Q: The target is chorismate mutase from Aliikangiella, with this sequence: MKEPEANNTHSDLDELRKAIDRIDEKLINLLTQRSNCVEKIAEIKCHSKVSIYDSERENKILQAVTENNPTKYQSVDMANIFHAILRAGLNQQLLYRSEHIDD

The starting minibinder has this sequence: SKYDRTLKKMKDLKKEVKNEDIKKDIQEVIDEFKKAKDIKDKKKFKKAISKTEKLIDAVFEKMRKNPEIDDEHVNEIAYIFVKASLLK

Structure prediction before any mutation:
């Protein structure tokens, strides 16, 4: 059996890393779109005096991503990813409150 | 000052929360936050605030996992985190 082809293995890894880089660009774009929606939600909540933190909504999102998890990640890792996304959105909205409502 | 307003929010939240373990945890946040008040060195100040942030984050996690804690109180501890972070 011939030795593993180091140049071929290295080239295969490079192509997969490039594919991941392109996927990460799409993830960033989706997070950008999400943050634009969250900005508008923050405006509505702050000007109508609705509480920003909504445990029922957060639990619905977390249940949706973990109950029928289609990814190769474990469900606990999916929950951790979405907790971070949700916390970033919560912080975004509270920053808006600080800047525009002057508590 | 922004520091004083943040401290006031911590104290107000402590008064409003009825859970005694969480009240104690908020007092620990207050005590740690007070240590930062007179630090003039920017790097030391940022480290002191970062330590306070870790305590605030721990209280946030405990509160959101407790179904008897109102969303309004979870909102306020999260807001305190943001206000503290802005001091850095």
């Amino acid at each position: 059996m011939k030795e593993p082809e180091a140049n071929n293995t290295h080239s295969d890894l490079d192509e997969l890393r490039k594919a991941i880089d392109r996927i990460d660009e799409k993830l960033i774009n989706l997070l950008t779109q999400r943050s634009n929606c969250v900005e508008k939600i923050a405006e509505i909540k702050c000007h109508s005096k609705v509480s920003i933190y909504d445990s029922e909504r957060e639990n619905k999102i977390l249940q949706a991503v973990t109950e029928n998890n289609p990814t190769k990640y474990q469900s606990v890792d999916m929950a951790n990813i979405f907790h971070a996304i949700l916390r970033a959105g919560l912080n975004q909205q509270l920053l808006y409150r600080s800047e525009h409502i002057d508590d | 000052s922004k520091y004083d307003r943040t401290l006031k929010k911590m104290k107000d939240l402590k008064k409003e929360v009825k859970n005694e373990d969480i009240k104690k945890d908020i007092q620990e946040v207050i005590d740690e936050f007070k240590k930062a008040k007179d630090i003039k060195d920017k790097k030391k100040f940022k480290k002191a605030i970062s330590k306070t942030e870790k305590l605030i984050d721990a209280v946030f996690e405990k509160m959101r996992k407790n179904p008897e804690i109102d969303d309004e109180h979870v909102n306020e501890i999260a807001y305190i985190f943001v206000k503290a972070s802005l001091l850095k």

A: Every structure and outcome discussed here is a computed prediction, unverified by measurement.

Q: Does the replacement K83Q in the binder sacrifice binding strength?

A: Yes, a great deal of predicted strength is sacrificed. K83, on the binder's helix 4, hydrogen-bonds to the target's S98, and with glutamine there the binder cannot be placed reliably. Lysine's reach or charge may matter. The starting design remains the current lead.

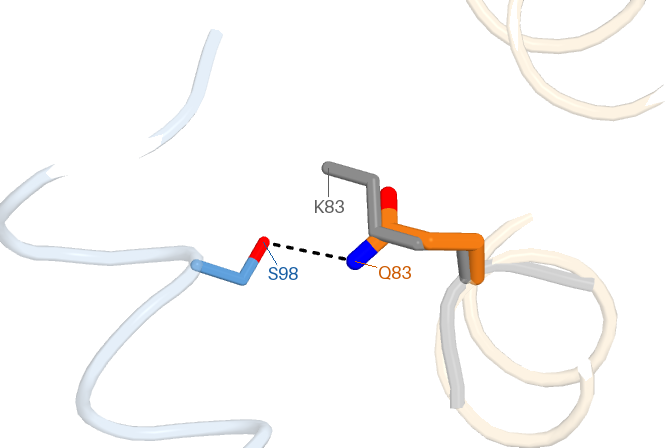
K83Q near the target's S98, with the old side chain gray, the new one orange and the target's residues blue. In every panel, a dashed line is a polar contact in that particular model; a bond that most other predictions lack is treated as absent in the text.

Q: Would Y79W be a gain or a loss for binding?

A: A large predicted loss, so tyrosine stays. Y79, also on helix 4, rests against the target's L94, R97 and S98. The larger tryptophan ring may fit poorly, but the mutant's position is too uncertain to assign contacts.

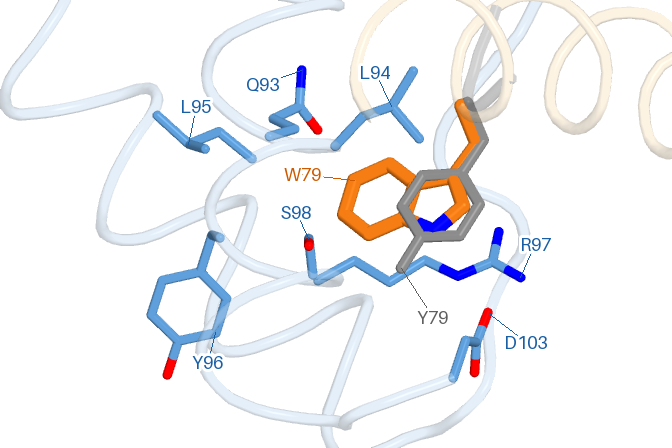
Y79W laid onto the earlier design's pose, near the target's L94, R97 and S98.

Q: Which better describes the K9R mutant: a stronger binder than the current lead, or a weaker one?

A: A stronger binder, by prediction, and it becomes the current lead. K9, on helix 1, sits near the target's R97, another positive charge. Arginine keeps that unfavorable neighbor but adds a salt bridge to the target's D102, which probably accounts for the gain.

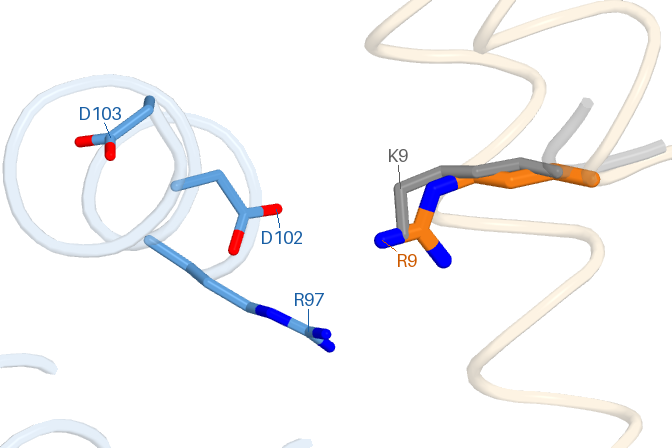
K9R with the target's R97, D102 and D103.

Q: Is binding lost with A78V?

A: Yes, predicted binding declines sharply, and alanine stays. A78, on helix 4, nestles against the target's L90, while the mutant has no dependable bound arrangement. Valine branches close to the backbone and suits helices less well, which may make it awkward here.

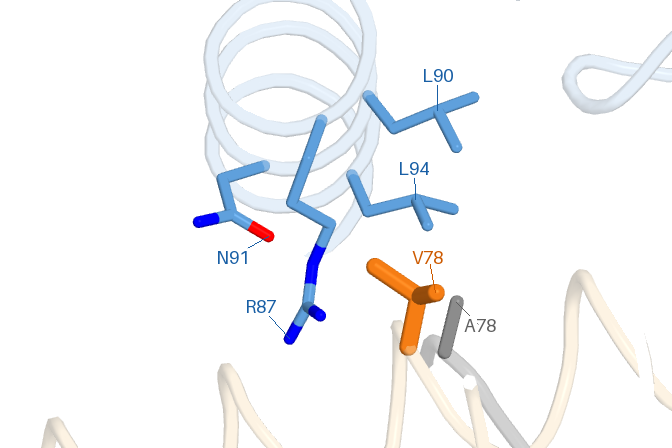
A78V with the target's R87, L90, N91 and L94.

Q: Does N75E sacrifice binding strength?

A: No, predicted strength improves, and E75 joins R9 in the current lead. N75, on helix 4, hydrogen-bonds to the backbone of the target's I52 and Y53 and leans on Y53. Glutamate keeps all that, also packs against I52, and forms a salt bridge with the target's R97. Its extra length and negative charge seem to let it engage a target loop and helix together.

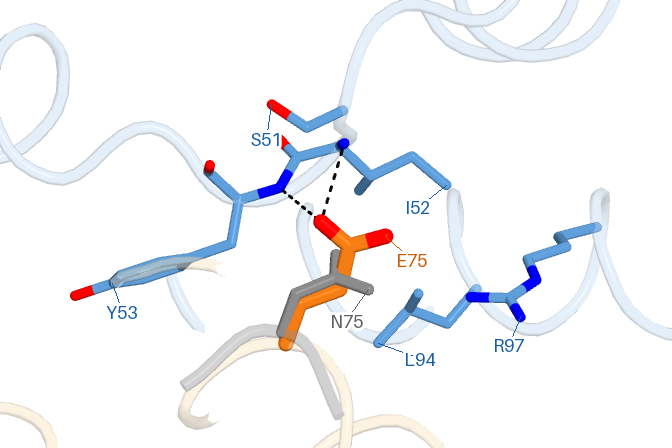
N75E with the target's I52, Y53 and R97.

Q: Would L86I be a gain or a loss for binding?

A: Neither one; predicted binding is about the same, so leucine stays. Both side chains reach from helix 4 to the target's L95, suggesting that either hydrophobic shape serves.

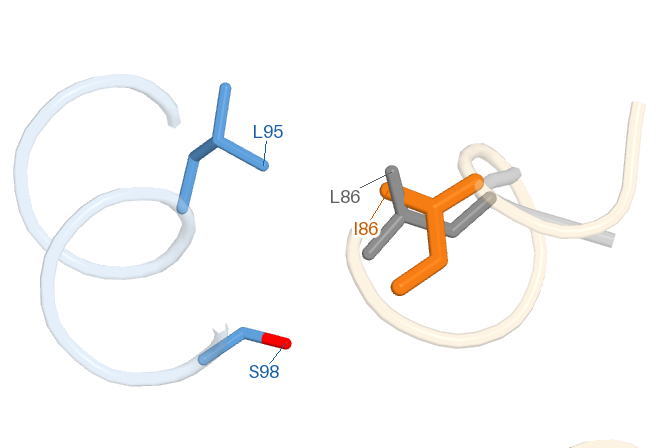
L86I with the target's L95 and S98.

Q: Is the F81Y mutant a stronger binder than the current lead, or a weaker one?

A: Neither; it is expected to bind about equally and is not carried forward. Either ring on helix 4 only grazes the target's R87 and N91, so the added hydroxyl apparently contributes little.

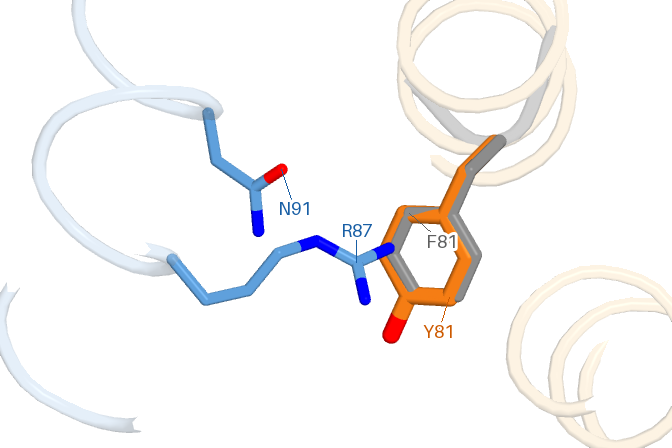
F81Y with the target's R87 and N91.

Q: Is binding lost with R64F?

A: Yes, modelled binding declines, so arginine stays. R64, on helix 3, both touches and hydrogen-bonds to the target's H83. Phenylalanine keeps the packing but cannot make the bond, the likely cost. A new salt bridge between the binder's E61 and the target's R87 does not compensate.

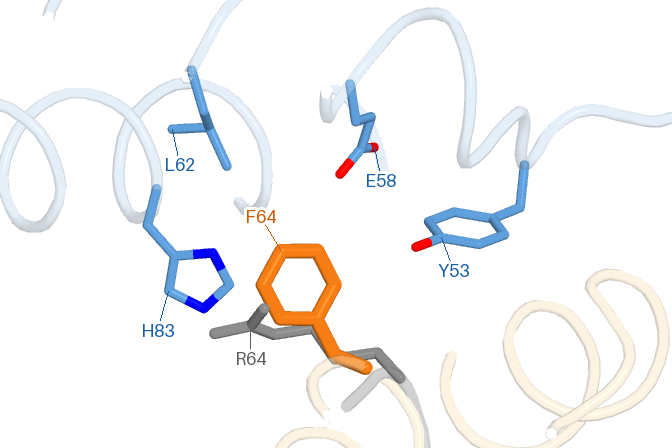
R64F with the target's Y53, E58, L62 and H83.

Q: Does K83F sacrifice binding strength?

A: Yes, predicted strength falls steeply, and lysine stays. Phenylalanine lies against the target's S98 without lysine's hydrogen bond. The binder's R9 and E75 also lose their salt bridges to the target's D102 and R97, respectively. These losses probably outweigh any relief from R9 no longer being near R97.

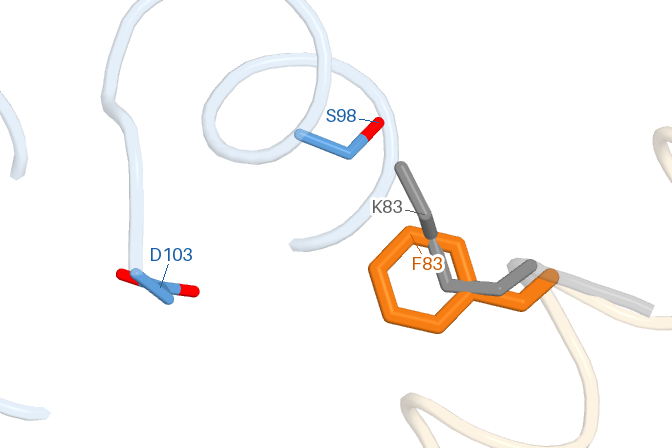
K83F with the target's S98 and D103.

Q: Would D71Y be a gain or a loss for binding?

A: A large computed loss, leaving the current lead unchanged. D71, on helix 4, fits against the target's Y53 and S55 and hydrogen-bonds to both the backbone and side chain of S55, despite the target's negative D54 nearby. Tyrosine trades all this for contact with the target's S51. The site seems to suit a short hydrogen-bond acceptor.

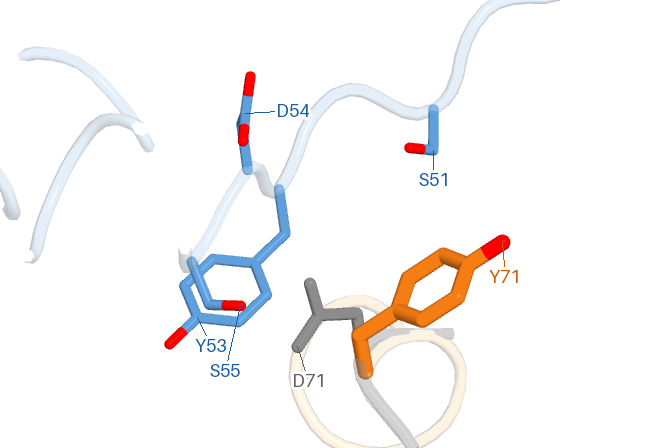
D71Y with the target's S51, Y53, D54 and S55.

Q: With R9 and E75 now present, does Y79W make a stronger binder or a weaker one?

A: A much weaker one, by prediction, so it is set aside. In the current lead, Y79 meets the target's L94, R97, S98 and D102, hydrogen-bonding to D102. Tryptophan keeps the other contacts but loses D102. The binder's R9 and E75 salt bridges also vanish, while R9 parts from R97 and the binder's K83 pairs with the target's D103. Tyrosine's size and hydroxyl may support the surrounding charge pairs.

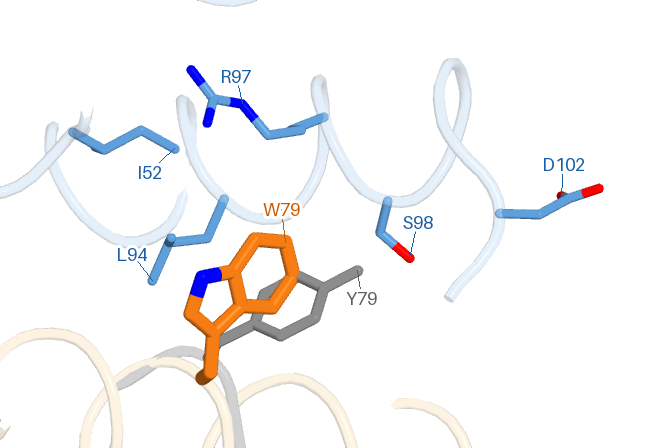
Y79W with the target's L94, R97, S98 and D102.

Q: Is binding lost with A78Y?

A: Yes, predicted binding drops greatly, and alanine stays. Alanine touches only the target's L90, whereas tyrosine also presses on the target's R87, N91 and L94 and hydrogen-bonds to R87 and N91. The binder's E61 gains a salt bridge to R87, but its V82 loses contact with N91. Despite its added contacts, the ring may disturb how helix 4 sits.

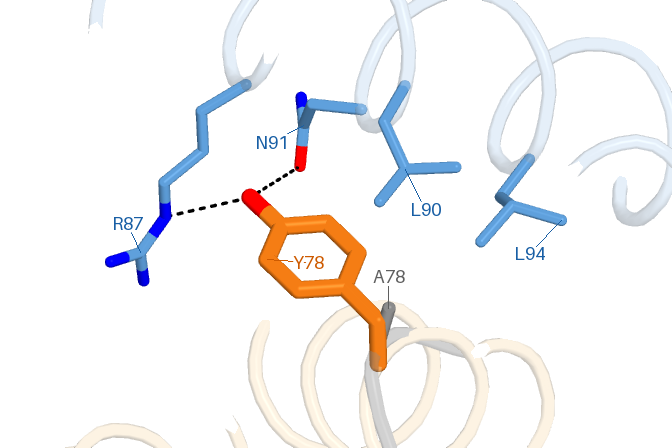
A78Y with the target's R87, L90, N91 and L94.

Q: Does A78Q sacrifice binding strength?

A: Yes, predicted strength is sacrificed, and the current lead stands. Glutamine keeps alanine's contact with the target's L90, adds packing with the target's R87 and L94, and hydrogen-bonds to its R87 and N91. Again the binder's E61 pairs with R87 and its V82 leaves N91. Space here seems tight, and flexibility may explain why glutamine costs less than valine or tyrosine.

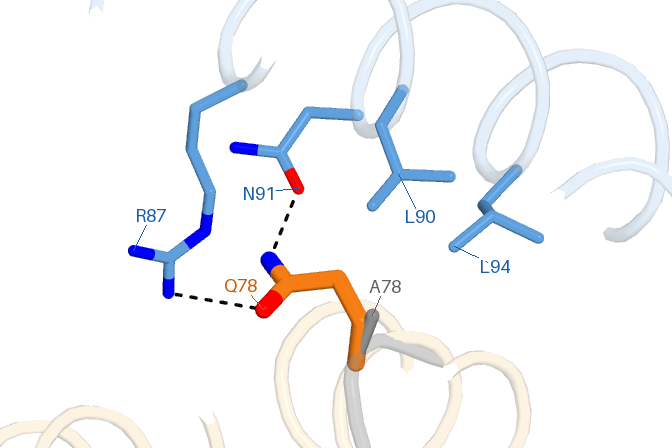
A78Q with the target's R87, L90, N91 and L94.

Q: Would E75S be a gain or a loss for binding?

A: A predicted loss, so glutamate stays. Serine retains the bond to the target's Y53 backbone and adds one to the target's S51, which the binder's E72 now touches. However, it gives up glutamate's packing, the backbone bond to the target's I52 and the salt bridge to its R97, presumably because it is short and uncharged.

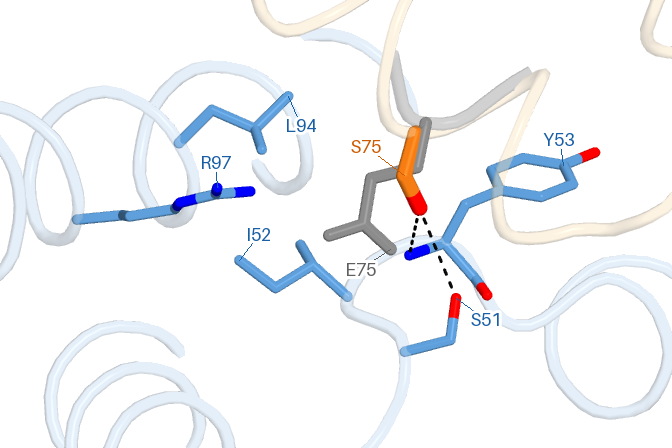
E75S with the target's S51, I52, Y53 and R97.

Q: Which better describes the D71L mutant: stronger than the current lead, or weaker?

A: Weaker, as modelled, so aspartate stays. Leucine still touches the target's Y53 and removes the like-charge pairing with its D54, but loses the contact and hydrogen bonds with its S55. Those bonds appear to matter more, even with the binder's E61 now bridging to the target's R87.

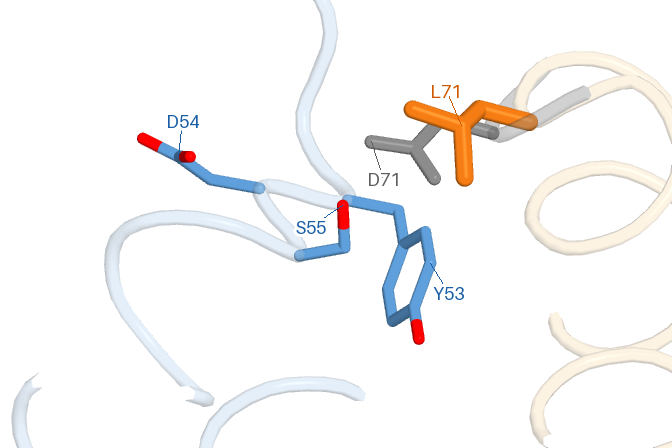
D71L with the target's Y53, D54 and S55.

Q: Is binding lost with E75A?

A: Yes, predicted binding declines severely, and glutamate stays. Alanine merely brushes the target's Y53 and L94, with none of glutamate's backbone bonds or its salt bridge. The binder's R9 and Y79 lose their bonds to the target's D102, although its R9 and K83 pair with the target's D103. Serine's milder decline suggests that keeping some hydrogen bonding to the loop around Y53 helps.

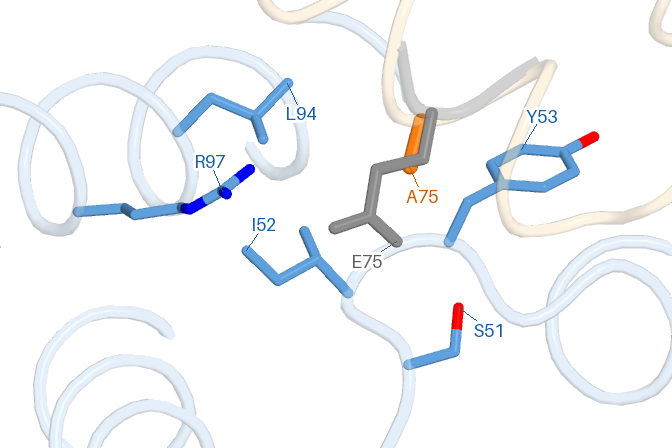
E75A with the target's I52, Y53, L94 and R97.

Q: Which design is best overall?

A: The one carrying K9R and N75E, which is predicted to bind far better than the starting design, with a confidently modelled interface.

Its sequence is: SKYDRTLKRMKDLKKEVKNEDIKKDIQEVIDEFKKAKDIKDKKKFKKAISKTEKLIDAVFEKMRKNPEIDDEHVEEIAYIFVKASLLK

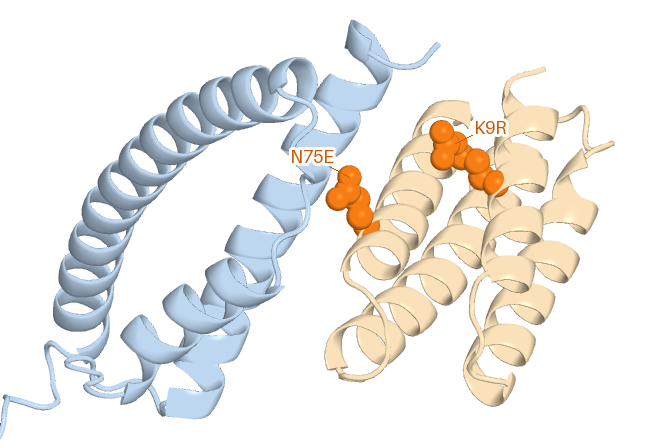
The whole final complex, with the target pale blue, the binder pale orange and the K9R and N75E side chains as orange spheres.

Q: What does this target want from a binder?

A: The predictions favor an interface carried mainly by the binder's helix 4. There, a short acceptor, D71, bonds to the target's S55, and a longer acid, E75, links the target's I52 and Y53 backbone to its R97. They favor tiny A78 against the target's L90, Y79 with its hydroxyl on the target's D102, and K83 bonding to the target's S98. The binder's V74, V82 and L86 supply hydrophobic packing around the target's Y53, L94 and L95, though the valines are untested.

From the binder's other helices, the predictions favor R9 pairing with the target's D102 and R64 bonding to its H83. The binder's D57 and F60, also untested, engage the target's R87.

Isoleucine at binder position 86 and tyrosine at 81 appear tolerated. The predictions argue against enlarging position 78, putting tryptophan at 79, shortening 75, replacing lysine at 83, or trading the hydrogen bonds at 64 and 71 for hydrophobic bulk. Added contacts alone do not ensure better predicted binding, particularly when existing ones are lost.